# Designing a minibinder against a rust fungus gag domain protein

Target, a retrotransposon gag domain-containing protein from Austropuccinia psidii MF-1 (possibly one domain of it): MSYSEKEALKQLPEASSWAKFSGIGEYDHMELIDYIDGLFITVPSIPDHWITARLNTAFKGHASIWYTEMKEIHGRRNWPWGKSQIIQKYSNGT

Starting binder, 81 residues: SEDERISKEVIEIIKRILRRNPNLPDEAKKSLEKVAEALGAGETSDDAVMEKLRIYADFALDYAPIAKDAVEVEDKLVKLL

The two are predicted to dock like this:
């Protein structure tokens, strides 16, 4: 294993502490996107798959069901792809 | 020790996962059991912990019925690094 990969993983916030997006309420999809984008800024050496493997924890309620279905159809892919899917699903043109 | 406490907590969470989810694929059950057994044997070197984390990333975090417990296990495993 790369020594830098271990150190990057240790710098991430605990996955259980991630804010959770449901598709309703004040925490909206752009705030979720900003949070995940922020993880890559905070830990710039983190391989994408350590973030995308944990993305289930960033969803709750109906959004969790939707995200699970998207993964069954398309796989995890990467964060840029996941970000575009969230925007497509939850954007109302604003 | 803190590492001993964390290892015991992870083992108990894995036991809970196995009890609550009898329908897990056999490969997933064996992987979870292997992680718990290795922790009980004291296999907590950084390389051993990274191997366990890769197992969780490949399977446990994507299986929705156990994802919450699997995230808790992963968070605690990272603390052993």
């Amino acid at each position: 294993m790369s020594y830098s990969e271990k150190e990057a993983l240790k710098q991430l916030p605990e996955a259980s502490s991630w804010a959770k997006f449901s598709g309703i309420g004040e925490y909206d999809h752009m705030e979720l996107i900003d949070y995940i984008d922020g993880l890559f800024i905070t830990v710039p050496s983190i391989p994408d798959h350590w973030i995308t493997a944990r993305l289930n924890t960033a969803f709750k309620g109906h959004a969790s069901i939707w995200y699970t279905e998207m993964k069954e159809i398309h796989g995890r892919r990467n964060w840029p792809w996941g970000k575009s899917q969230i925007i497509q699903k939850y954007s109302n043109g604003t | 020790s803190e590492d001993e406490r964390i290892s015991k907590e992870v083992i108990e969470i894995i036991k809970r996962i196995l009890r609550r989810n009898p329908n897990l694929p056999d490969e997933a059950k064996k992987s979870l059991e292997k992680v718990a057994e290795a922790l009980g044997a004291g296999e907590t070197s950084d390389d051993a912990v990274m191997e366990k984390l890769r197992i969780y990333a490949d399977f446990a975090l994507d299986y929705a019925p156990i994802a919450k417990d699997a995230v808790e296990v992963e968070d605690k495993l990272v603390k052993l690094l």

The target site combined the hydrophobic Leu9, Trp50 and Ala53 with charged residues, including Glu5, Lys6, Glu14, Arg54 and Arg76. The binder faced it with helices 3 and 4. Every structure and binding effect described here was inferred by computation, and none was measured. Each mutant was built on the working design, meaning the best one so far, and compared with it.

## The charged residues around Trp50

The first mutant combined D46Q and K79H. Binder Asp46 had formed a salt bridge with target Lys6, and binder Lys79 with target Glu14. Predicted binding was weaker than for the starting design, which was retained. No reliable pose emerged, but giving up both charge pairs was a plausible cause.

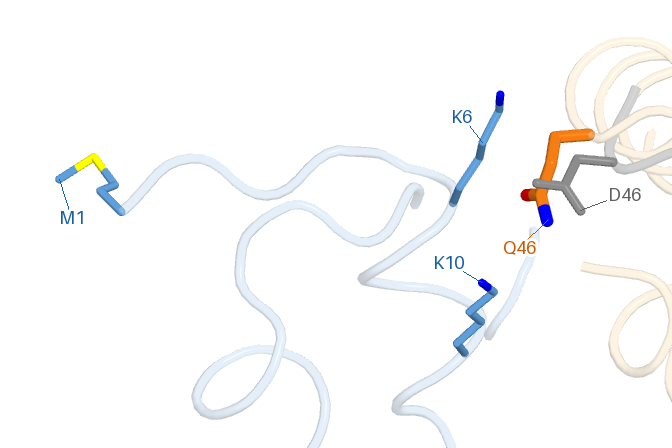
D46Q near target Met1, Lys6 and Lys10, with the old side chain gray, the new one orange and target residues blue. Only one of the repeated predictions is pictured each time, with dashes for its possible hydrogen bonds; the text goes by what most predictions agree on, which may be fewer bonds.

Next came A57N and P65S. Binder Ala57 had rested against target Trp50 and hydrogen-bonded through its backbone to target Arg76, while Pro65 lay in a loop without lasting target contact. Modelled binding went up, and both edits were carried forward. Asn57 kept the alanine's contacts and also reached target Ala53, whereas Ser65 stayed clear. The longer side chain may have filled the interface better, though a change in the loop could also have helped.

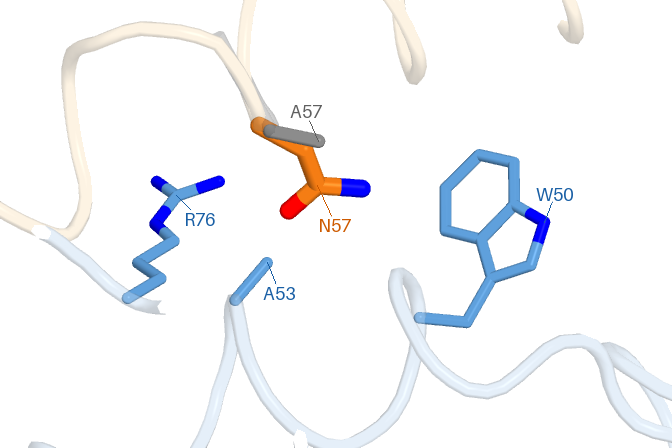
A57N with target Trp50, Ala53 and Arg76.

R20E changed a helix 1 residue away from the interface, and E74Q changed the binder's salt-bridge partner for target Arg54. This mutant was expected to surpass the working design by a wide margin, and replaced it. Glu20 made no steady contact, and Gln74 still lay against the arginine without the charge pair. Binder Asn57 now hydrogen-bonded to the backbone of target His49, Asp58 paired with target Arg76, and Leu61 leaned on that same arginine. This rearrangement may have outweighed the lost bridge and lost backbone bonds to target Asn56 and Arg76.

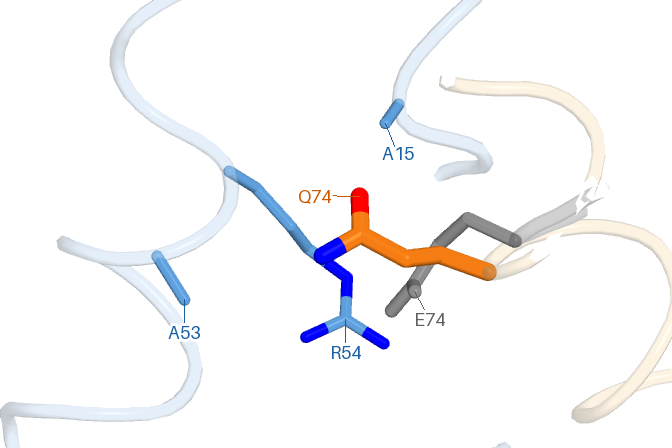
E74Q with target Ala15, Ala53 and Arg54.

## Helix 3, from target Lys6 to Arg76

D62T and Q74H altered the binder's Asp62, salt-bridged to target Arg76, and Gln74, which lay against target Arg54. Computed binding strength was far lower than for the working design. Thr62 kept only a hydrogen bond to Arg76, while His74 touched target Trp50 and hydrogen-bonded to Arg54. The histidine's new contacts may not have repaid the lost charge pair, or its ring may itself have fitted poorly.

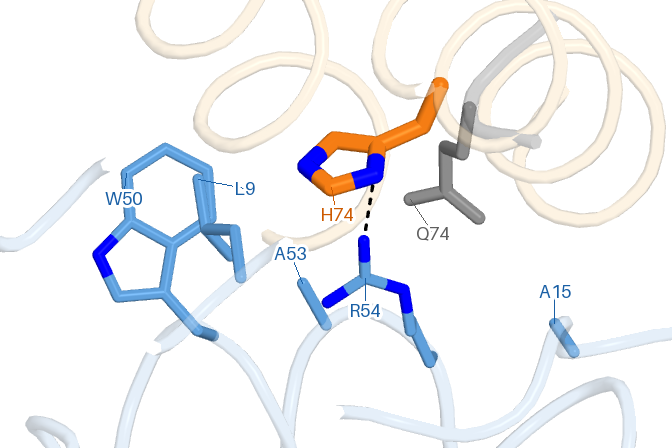
Q74H with target Leu9, Ala15, Trp50, Ala53 and Arg54.

A60D and A67S replaced binder alanines that had grazed target Ala53 and Asn56, respectively. Predicted binding fell steeply. Asp60 formed salt bridges with target Lys71 and Arg76, and Ser67 made no lasting contact. However, binder Asp58 lost Arg76, Asn57 lost the His49 backbone, and Leu61 left Ala53. The added carboxylate seemed to compete with an existing network rather than extend it.

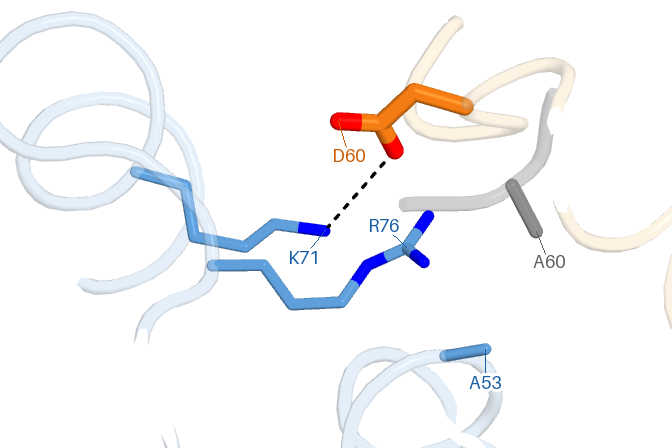
A60D with target Ala53, Lys71 and Arg76.

D46W and L81E acted where binder Asp46 paired with target Lys6 and the terminal Leu81 lay along target Lys6 and Lys10. The mutant was expected to fall well short of the working design. Trp46 touched target Met1, Lys6 and Leu9, but Glu81 only brushed Lys6. The pose shifted, and binder Met50 left target Glu5, Lys6 and Leu9. The bulky indole may have displaced it, while glutamate appeared a poor substitute for leucine against the lysines' nonpolar stems.

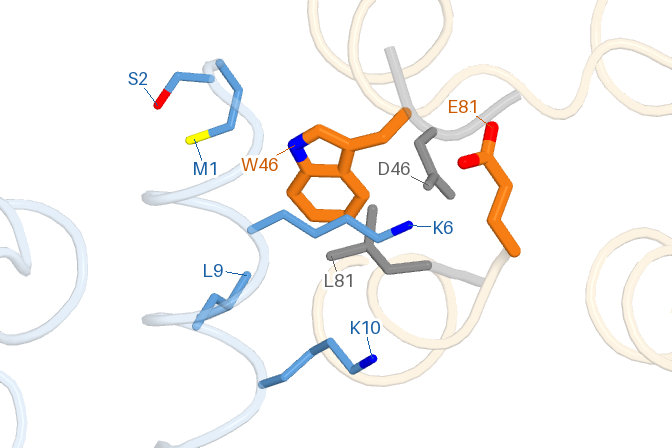
D46W and L81E with target Met1, Ser2, Lys6, Leu9 and Lys10.

D46E lengthened the binder's acidic partner for target Lys6, and L61K replaced a leucine nestled against target Ala53 and Arg76. Modelled binding was much weaker, and the complex could not be placed with confidence. A lysine beside Arg76 might have been repelled, but there were no dependable contacts to confirm this.

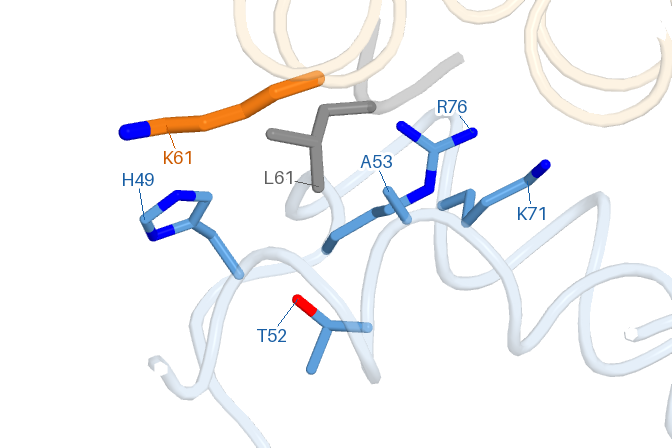
L61K with target His49, Thr52, Ala53, Lys71 and Arg76.

The following mutant carried N57V and D62E. Binder Asn57 had hydrogen-bonded to target His49 and touched Trp50, and Asp62 had paired with target Arg76. Computed binding dropped sharply, with no trustworthy pose. Valine lacks the amide that bonded to His49 and is less suited to a helix, although the longer acid could have contributed too.

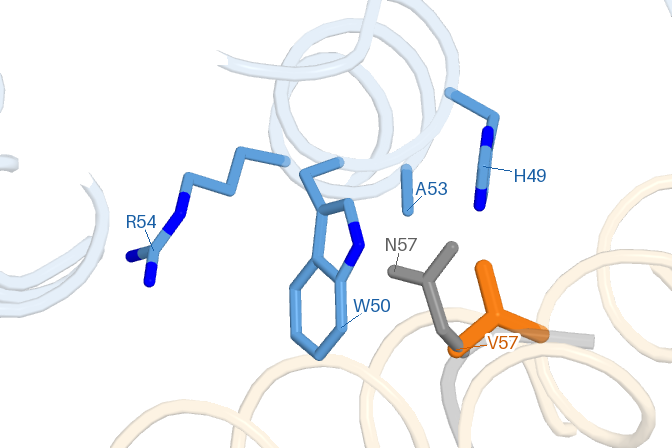
N57V with target His49, Trp50, Ala53 and Arg54.

## Helix 4 and the center of the site

S31K changed a helix 2 serine without steady target contact, and V71A shortened a binder valine seated against target Ala15 and Thr57. The mutant was expected to bind better than the working design, and both edits were kept. Lys31 remained out of contact, and Ala71 only skimmed target Ala15, Arg54 and Thr57. Binder Lys68 gained contact with Thr57 and a hydrogen bond to the backbone of target Phe59, while Val78 reached target Leu9. The smaller residue may have let helix 4 settle better, though its effect was not separated from that of S31K.

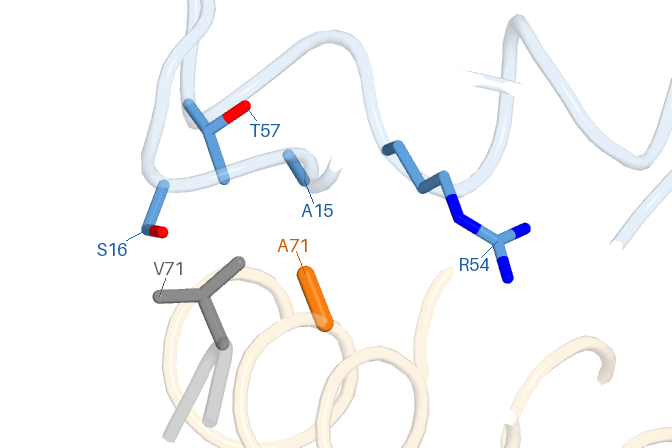
V71A with target Ala15, Ser16, Arg54 and Thr57.

N57E and D58N moved a negative charge one place along the binder. Asn57 had by now been hydrogen-bonding to target His49 and Arg54, and Asp58 had paired with target Arg76. Predicted binding strength was far lower. Glu57 still bonded to His49 but lost its backbone and Arg54, and Asn58 kept only a hydrogen bond to Arg76. Unlike an amide, a carboxylate cannot donate a hydrogen bond, so the two groups were probably not interchangeable here.

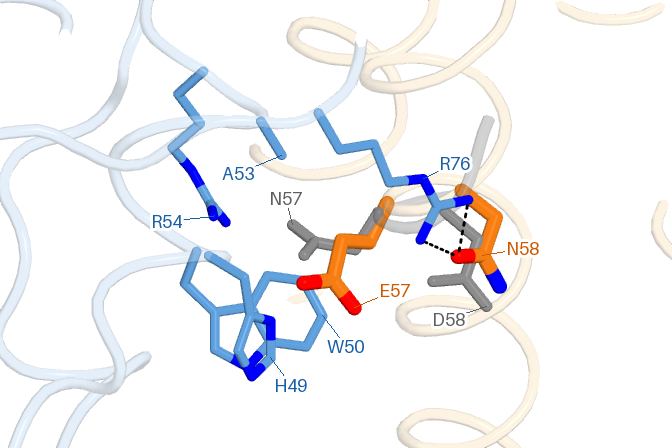
N57E and D58N with target His49, Trp50, Ala53, Arg54 and Arg76.

K68D and L81G came next. Binder Lys68 had lain across target Asn56 and Thr57, hydrogen-bonding to Ser64 and the Phe59 backbone, while Leu81 had covered target Lys6 and Lys10. Modelled binding went down heavily. Asp68 paired with target Lys20 instead, Gly81 scarcely reached Lys6, and binder Arg54 lost its bridge to target Glu5. Shortening both side chains likely cost more than the new charge pair supplied.

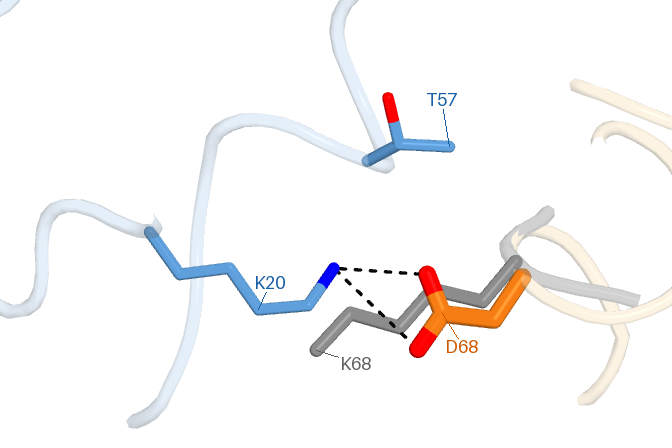
K68D with target Lys20 and Thr57, with the old binder superimposed on the new pose.

R54Q and Q74H changed the binder's own Arg54, which paired with target Glu5 and rested on Trp50, and Gln74, beside the target's Arg54. The mutant was expected to trail the working design badly. Gln54 kept Trp50 but lost the salt bridge, a plausible cost. His74 stayed against the target arginine, but it had now appeared in two much weaker mutants and could have shared the blame.

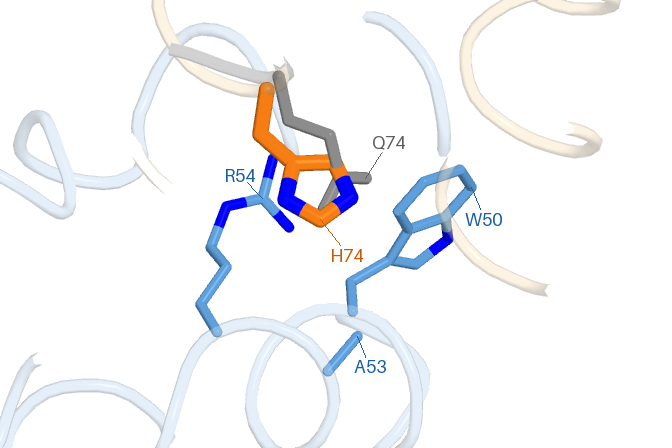
Q74H with target Trp50, Ala53 and Arg54.

## The surfaces around target Leu9, Ala53 and Asn56

M50Y and A67W enlarged binder Met50, which lay against target Glu5, Lys6 and Leu9, and Ala67, which touched target Asn56. Computed binding strength was much lower. Tyr50 reached target Met1 and Trp50 and hydrogen-bonded to Glu5, yet Trp67 hardly met Asn56. Binder Arg54 lost Glu5, and Asn57 lost its bonds to target Arg54 and the His49 backbone. The rings may have been too large to preserve these neighboring contacts.

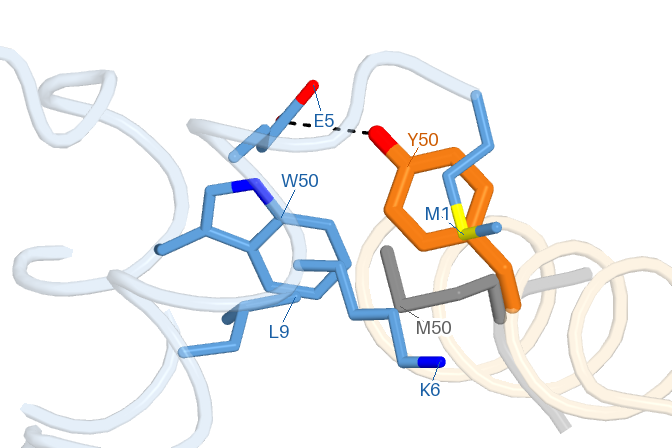
M50Y with target Met1, Glu5, Lys6, Leu9 and Trp50.

A60F was paired with D62E. Binder Ala60 had sat against target Ala53, with a backbone hydrogen bond to target Lys71, and Asp62 had bridged to target Arg76. Predicted binding declined greatly. Glu62 preserved the bridge, but Phe60 only grazed Ala53 and Lys71, and binder Lys68 came away from target Asn56 and Thr57. A close fit seemed to have been disturbed even with the charge intact.

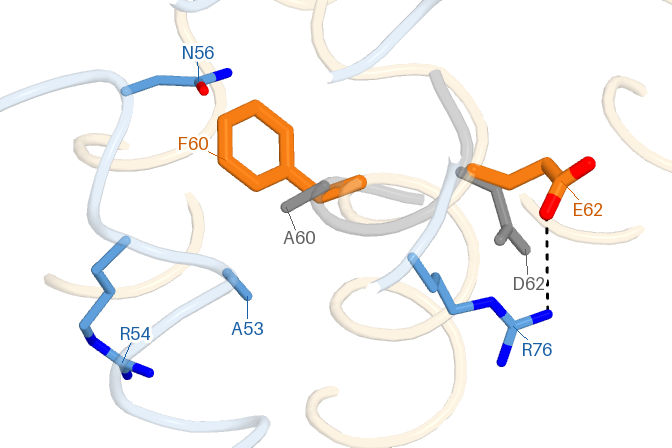
A60F and D62E with target Ala53, Arg54, Asn56 and Arg76.

N57L replaced the binder amide that bonded to target His49 and Arg54, and V78H replaced a valine lying against target Leu9 and Lys10. The mutant was expected to bind far less well, and its placement remained uncertain. Leucine, like valine earlier, could not supply the asparagine's hydrogen bonds, and histidine may have been too large or polar beside Leu9.

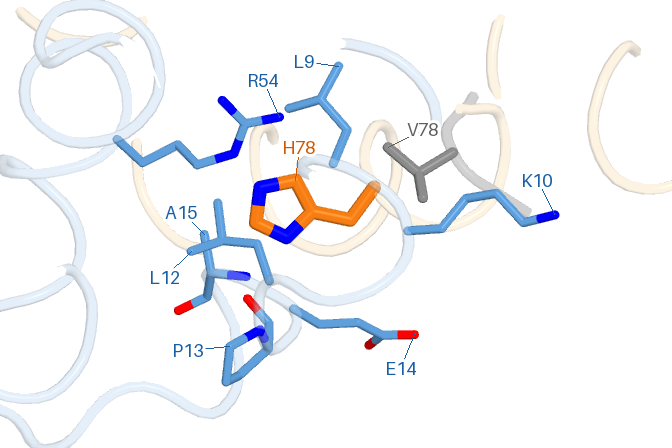
V78H with target Leu9, Lys10, Glu14, Ala15 and Arg54, with the mutant superimposed on the earlier design's pose.

L53F and K68L changed binder Leu53, in contact with target Trp50, and Lys68, which spanned target Asn56, Thr57, Phe59 and Ser64. Modelled binding strength was far below that of the working design. Phe53 added contact with target Leu9, but Leu68 merely brushed target Lys20 and Thr57, and binder Asn57 lost hydrogen bonds to target His49 and Arg54. As with aspartate at position 68, losing lysine's reach and amino group was a likely cost.

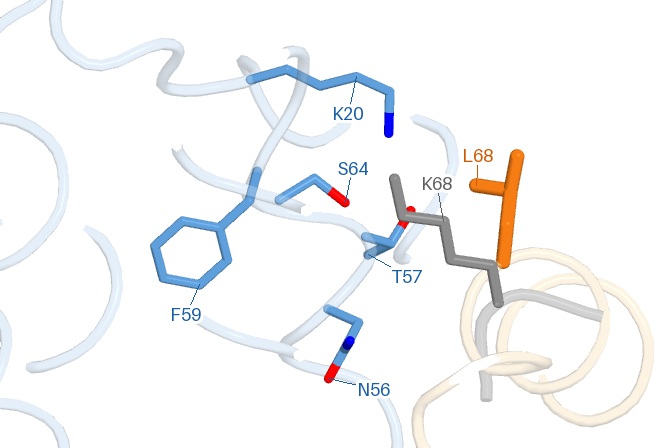
K68L with target Lys20, Asn56, Thr57, Phe59 and Ser64.

A60F returned alongside K79H, changing the binder alanine against target Ala53 and Lys71 and the lysine paired with target Glu14. Computed binding went down, though less than when A60F accompanied D62E. Phe60 lay against target Ala53 and Thr57, and His79 held Glu14 by a hydrogen bond alone. In both Phe60 mutants, binder Asn57 lost target Arg54 and Lys68 lost target Asn56, suggesting that the ring disturbed its neighbors.

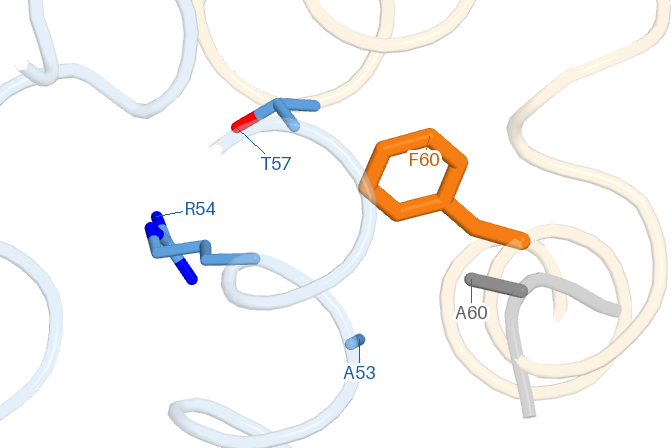
A60F with target Ala53, Arg54 and Thr57.

## The whole interface

The best design carried R20E, S31K, A57N, P65S, V71A and E74Q. It was predicted to bind far better than the starting design, with a confidently modelled interface.

Final binder: SEDERISKEVIEIIKRILRENPNLPDEAKKKLEKVAEALGAGETSDDAVMEKLRIYNDFALDYASIAKDAAEVQDKLVKLL

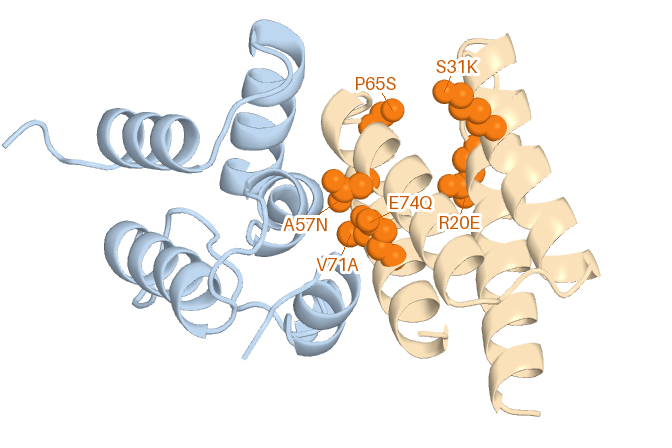
The final complex, with the target pale blue, the binder pale orange and side chains that differ from the start as orange spheres.

Because edits always came in pairs, preferences at single positions remained inferences. On binder helix 3, the predictions favored Asn57 as a hydrogen-bonding partner for target His49 and Arg54, with aspartates at 58 and 62 facing target Arg76. They also favored keeping binder Asp46 against target Lys6 and binder Arg54 against target Glu5. Among these polar contacts, binder Met50, Leu53 and Leu61 covered target Leu9, Trp50 and Ala53, respectively.

On binder helix 4, the predictions favored the long Lys68 reaching the target Phe59 backbone, neutral Gln74 beside target Arg54, and Lys79 paired with target Glu14. Binder Val78 and the terminal Leu81 supplied nonpolar cover around target Lys6, Leu9 and Lys10, while positions 60, 67 and 71 fared best as alanine. The predictions argued against aromatic bulk at binder positions 46, 50, 53, 60 and 67, against hydrophobic or acidic replacements for Asn57 and Lys68, and against new salt bridges bought at the expense of the surrounding contacts.